The target is a SWIRM domain-containing protein from Coemansia.

Target sequence: MKPSVSTCNVRWAKAPPMDISRYPLAQTLSPAEQECCSNLRLLPEQYIEVKHTLIHAGRTYPRGSFKKRDAQKLCHIDVNKTSKVFEWFVKLNWVPNTLCRNLNKIV

Starting binder sequence: QKKLSEKQKQAIRQLITLLAHLKDISEVLKNPKEIQELVKIELKTAVKNFKKKGMDSPEVRKLAKEAIKNPQEYFEMAKEYLKKEKKNQ

The predicted pose of the binder on its target:
Amino acid sequence: MKPSVSTCNVRWAKAPPMDISRYPLAQTLSPAEQECCSNLRLLPEQYIEVKHTLIHAGRTYPRGSFKKRDAQKLCHIDVNKTSKVFEWFVKLNWVPNTLCRNLNKIV
Amino acid sequence: QKKLSEKQKQAIRQLITLLAHLKDISEVLKNPKEIQELVKIELKTAVKNFKKKGMDSPEVRKLAKEAIKNPQEYFEMAKEYLKKEKKNQ
């Protein structure tokens, strides 16, 4: 099991990072989360909504059943940006790991 | 004697804005312990970052402490504050 990561490895190849420091809530976020917003070109207000939508859904869905596709349906930002936040949150253990293939449970 | 810098005032506004967003989340969570922990984690993170940026003040720390202690009262205050700000735009 890997330790929690405090740095952001999220990348958005289509555009350079956005300076988010002037937007509301920017300074309320951890440095890693500010970097996530910058790299994905998300407003801090958008990120907060996505963050808590994903964390709550991850707690509410039966274990192993909350998948990337579900996250994309719940969030109102670009589906590719949602996917990147979802994957990062899985690495942080903020959203449960949904990969059951290595465990041979369903497939 | 009000000695808050513009950055310190910005921190207070950001904390209030954050509380308003946390209110919406709290309505989905419903569990008082989870709501308390959510508010505590997010507000402590905010104040820690404010300190690094020179935005910290006794006022923002007091607001954070009191909101953690009684989230529901401060959720309603935050909602009303943002209503006023939208009307002034």

Every structure and every effect of a mutation described here is inferred from computer prediction, not measured.

## Round 1: Q14M/A46P/N49Q

The binder's Q14 packs on target L25 and hydrogen-bonds to target Q27, its A46 rests on target T28, and its N49 hydrogen-bonds to the backbone of target L29. Will Q14M/A46P/N49Q let it engage the target more strongly?

No, predicted engagement is far weaker. M14 packs on target P24, L25 and Q27, and P46 stays on T28, but the hydrogen bonds disappear and binder F50 loses its contacts. Proline may distort the binder's second helix, though we cannot separate the three mutations. The starting design remains the current lead.

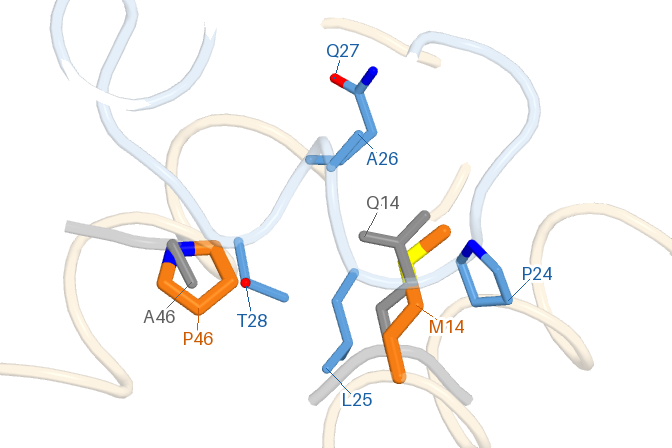
Q14M and A46P near target P24, L25, Q27 and T28, with old side chains gray, new ones orange and target residues blue. Here and below, any dashes link polar atoms that lie close in one sampled model; the text follows the consensus of the predictions, so the two can differ.

## Round 2: Q14R

Take the same glutamine, with its contacts to target L25 and Q27. Does Q14R reduce the binder's affinity?

Yes, predicted affinity falls sharply. No reliable pose emerges, so we can only infer that a long, charged side chain fits this patch poorly.

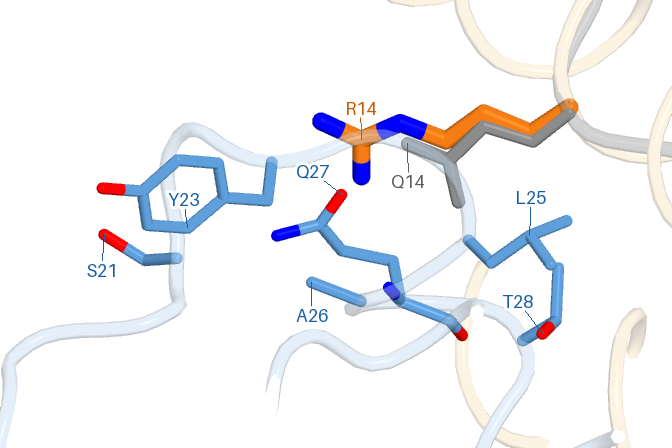
Q14R laid onto the earlier design's pose, near target L25, Q27 and T28.

## Round 3: K52R

The binder's K52, in its second helix, only grazes target P31. Does K52R make this binder stickier?

Yes, it is predicted to be stickier, and it becomes the current lead. Arginine still only grazes P31, while binder E34 gains a hydrogen bond to target H56 some distance away. The local contacts do not explain the gain.

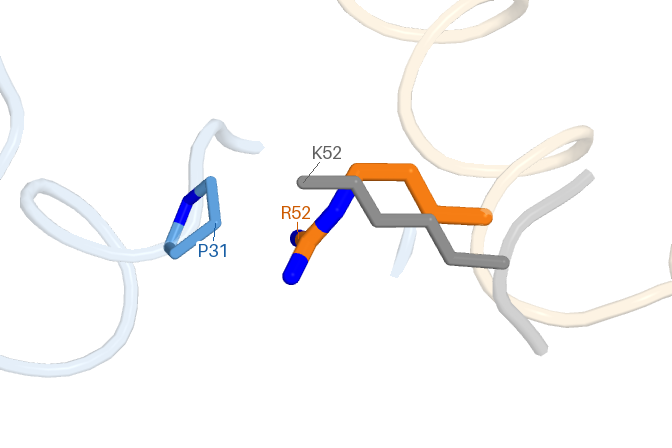
K52R beside target P31.

## Round 4: L29Y

The binder's L29 sits in a loop and packs on target H56. Does L29Y weaken or strengthen the association?

It strengthens the predicted association and is carried forward. Tyrosine keeps the H56 contact and hydrogen-bonds to the backbone of target H52, so a ring with a polar group may suit this histidine pair. Elsewhere, binder H21 gains contacts with target E45 and I48, while binder Q14 loses its hydrogen bonds and binder E34 loses a salt bridge to target R59.

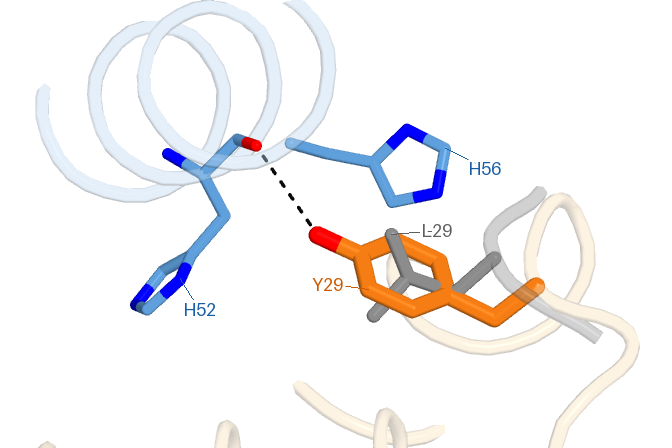
L29Y beside target H52 and H56.

## Round 5: I41V

The binder's I41, in the second helix, brushes target K51 and H52. Will I41V let it engage the target more strongly?

No, less strongly in the prediction, so isoleucine stays. Valine makes no steady contact, and binder H21 loses its recent gains, although Q14 recovers its hydrogen bonds. Isoleucine's extra carbon probably helps fill the interface.

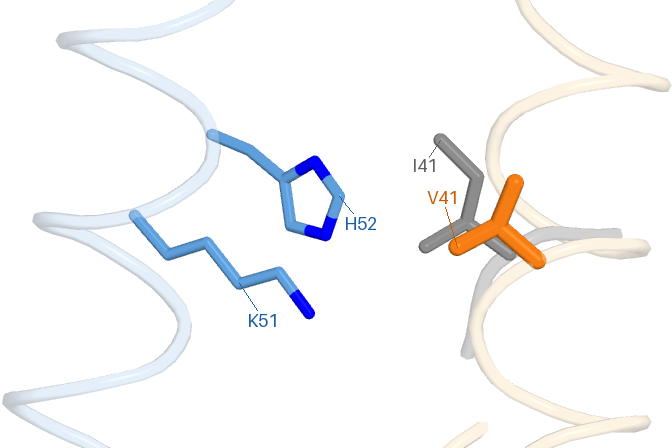
I41V near target K51 and H52.

## Round 6: L38I

One helical turn away, binder L38 packs on target H52. Does L38I reduce affinity?

No, computed affinity seems steady, and the current lead stands. Isoleucine also packs on H52, suggesting that either shape supplies enough nonpolar surface.

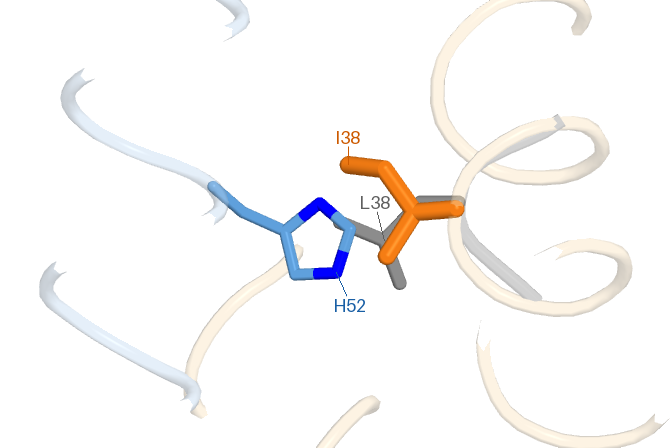
L38I against target H52.

## Round 7: Y29H

The binder's Y29 packs on target H56 and hydrogen-bonds to the backbone of target H52. Does Y29H make the binder stickier?

No, it is predicted to be about equally sticky, and tyrosine is kept. Histidine both packs on and hydrogen-bonds to H56. A polar ring seems to matter more than the particular bonding partner.

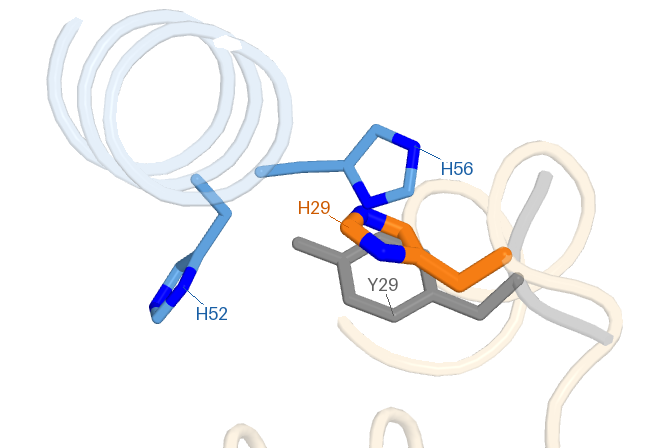
Y29H beside target H52 and H56.

## Round 8: N31D

The binder's N31, in the same loop, has no steady contact with the target. Does N31D weaken or strengthen the association?

Neither, in the prediction, so it is not adopted. Aspartate makes no steady contact either, and its charge presumably has little to act on.

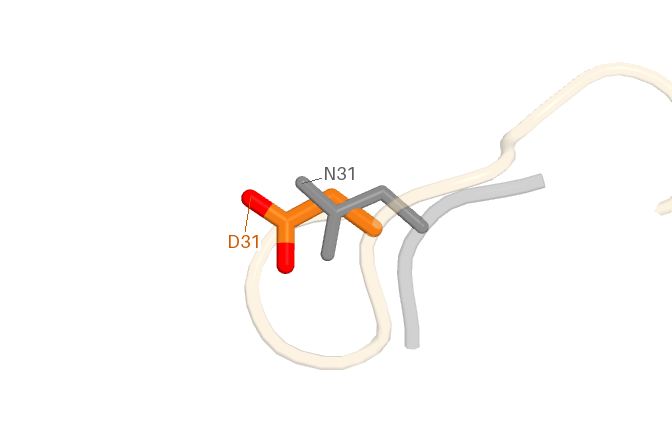
N31D, with no target residue close enough to draw.

## Round 9: T45V

The binder's T45, in the second helix, lies against target L29 and S30. Will T45V let it engage more strongly?

No, predicted engagement is about the same, and threonine stays. The similarly shaped valine keeps both contacts, so the hydroxyl appears dispensable.

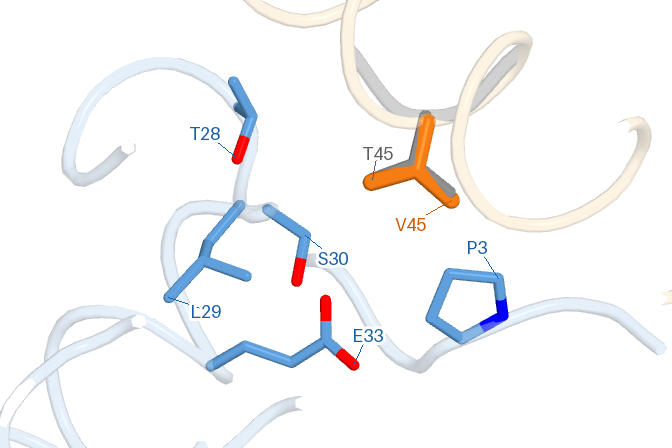
T45V near target L29 and S30.

## Round 10: L22Y

The binder's L22, in the first helix, makes only glancing contact with target I48. Does L22Y reduce affinity?

Yes, predicted affinity drops steeply, and the mutation is discarded. Tyrosine packs on and hydrogen-bonds to target H52, but binder I25 loses its packing on target I48 and E49, and binder H21 its bond to target E45. The large ring may push its neighbors out of place, costing more than its own contacts provide.

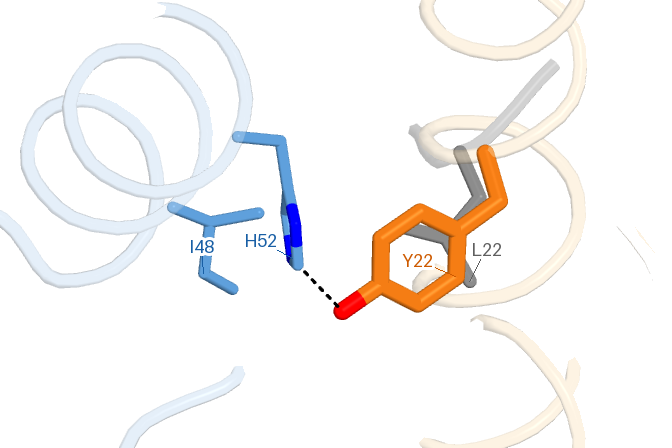
L22Y near target I48 and H52.

## Round 11: Q14I/E34D/E37D

In the current lead, Q14 only skims target L25, Q27 and T28. In the binder's second helix, E34 grazes target H56 and E37 forms a salt bridge with target R59. Does Q14I/E34D/E37D make the binder stickier?

Yes, it is predicted to be stickier, and all three mutations are carried forward. I14 packs on target P24 and Q27, D34 packs on H56, and both aspartates form salt bridges with R59. Nonpolar packing at one end and closer charge pairing at the other could each help, but no single mutation can claim the credit.

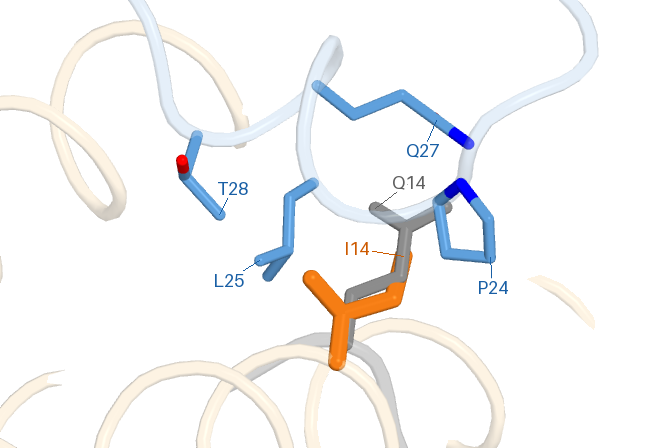
Q14I near target P24, L25, Q27 and T28.

## Round 12: A46E

The binder's A46 packs on target T28, and their backbones share a hydrogen bond. Does A46E weaken or strengthen the association?

It greatly weakens the predicted association, so alanine stays. There is no trustworthy pose to inspect, but such a close approach probably leaves little room for a larger, charged side chain.

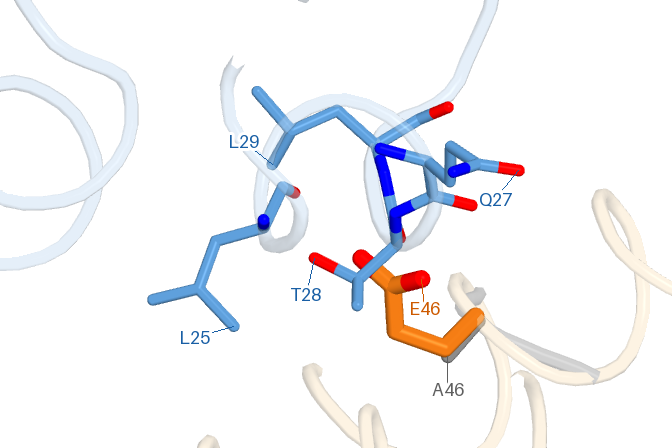
A46E laid onto the earlier design's pose, near target Q27, T28 and L29.

## Round 13: V28K

The binder's V28, at the end of the first helix, makes no lasting target contact. Will V28K let it engage more strongly?

No, about as strongly in the prediction, and valine is retained. Lysine does form a salt bridge with target E49, but an exposed ion pair competes with water and may add little.

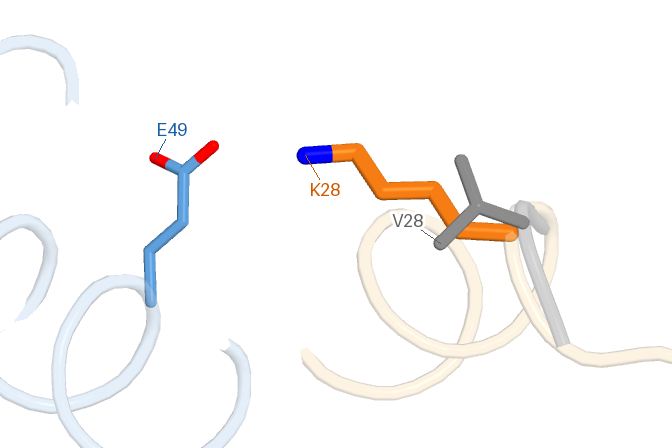
V28K beside target E49.

## Round 14: Q10K

The binder's Q10, in the first helix, just reaches target Q27. Does Q10K reduce affinity?

No, predicted affinity holds steady, and the current lead is unchanged. Lysine's contact is just as faint, as we might expect at the rim.

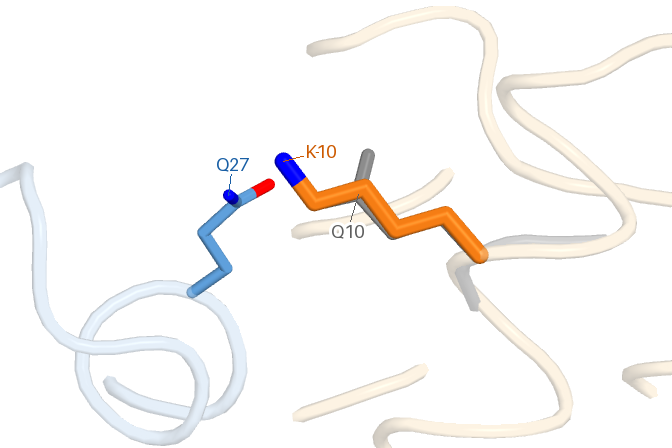
Q10K near target Q27.

## Round 15: K44E

The binder's K44, in the second helix, has no regular partner on the target. Does K44E make the binder stickier?

No, predicted stickiness is about equal, so lysine stays. Glutamate finds no partner either, which probably explains why reversing the charge matters so little.

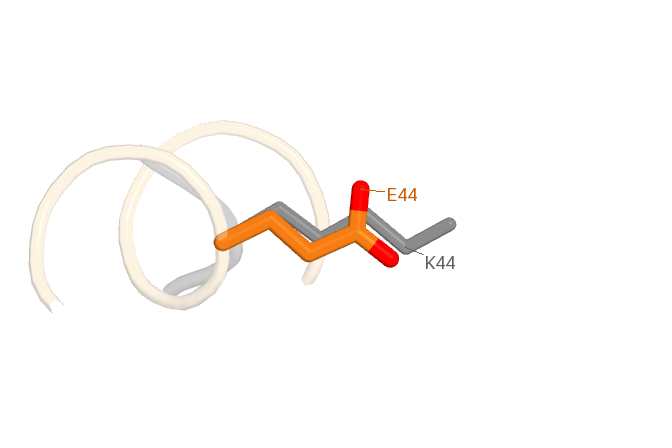
K44E, with no target residue close enough to draw.

## Round 16: E42N

The binder's E42 packs on target K51 and H52, forming a salt bridge with the first and a hydrogen bond with the second. Does E42N weaken or strengthen the association?

It weakens the predicted association and is dropped. Asparagine keeps the H52 contacts but loses K51, and binder I41, A46 and F50 each lose a contact. Glutamate's charge and reach probably help seat the second helix.

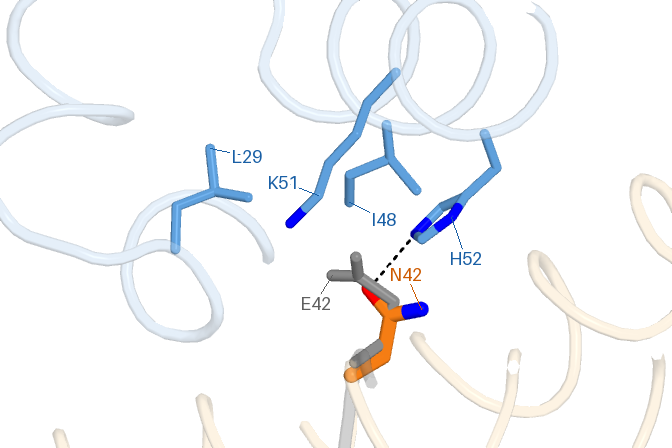
E42N near target K51 and H52.

## What does this target want?

The best design carries Q14I/L29Y/E34D/E37D/K52R. It is predicted to bind far better than the start, with a confidently modelled interface.

Its sequence: QKKLSEKQKQAIRILITLLAHLKDISEVYKNPKDIQDLVKIELKTAVKNFKRKGMDSPEVRKLAKEAIKNPQEYFEMAKEYLKKEKKNQ

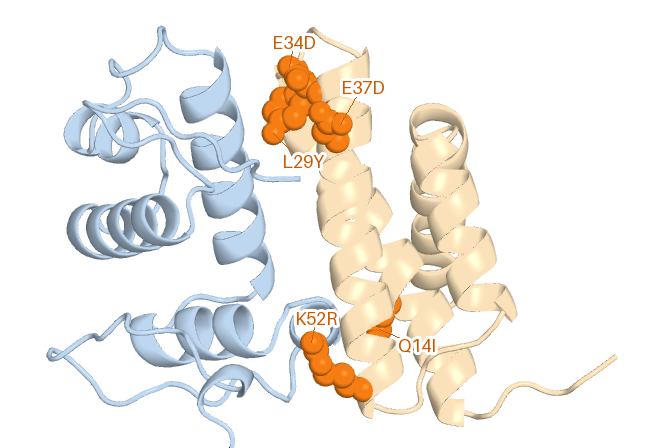
The whole final complex, with the target pale blue, the binder pale orange and the changed side chains as orange spheres.

Around target P24 to T28, the predictions favor snug, uncharged packing from binder I14, T17, L18, F50 and M55, with a small alanine at position 46. Binder N49 hydrogen-bonds to the target backbone, threonine or valine serves at 45, and arginine beats lysine at 52.

Along the target helix from E45 to R59, they favor keeping binder H21 and I25 against target I48, and binder I41 and either leucine or isoleucine at 38 against target H52. Position 29 does best with a polar ring, tyrosine or histidine. Acidic side chains meet the target's positive charges: binder E42 pairs with K51, and binder D34 and D37 with R59.

The predictions argue against arginine at binder position 14, tyrosine at 22, shortening I41, asparagine at 42, and glutamate or possibly proline at 46. The charge changes tried at the binder's peripheral positions 10, 28, 31 and 44 bring no predicted benefit, even when a new salt bridge forms.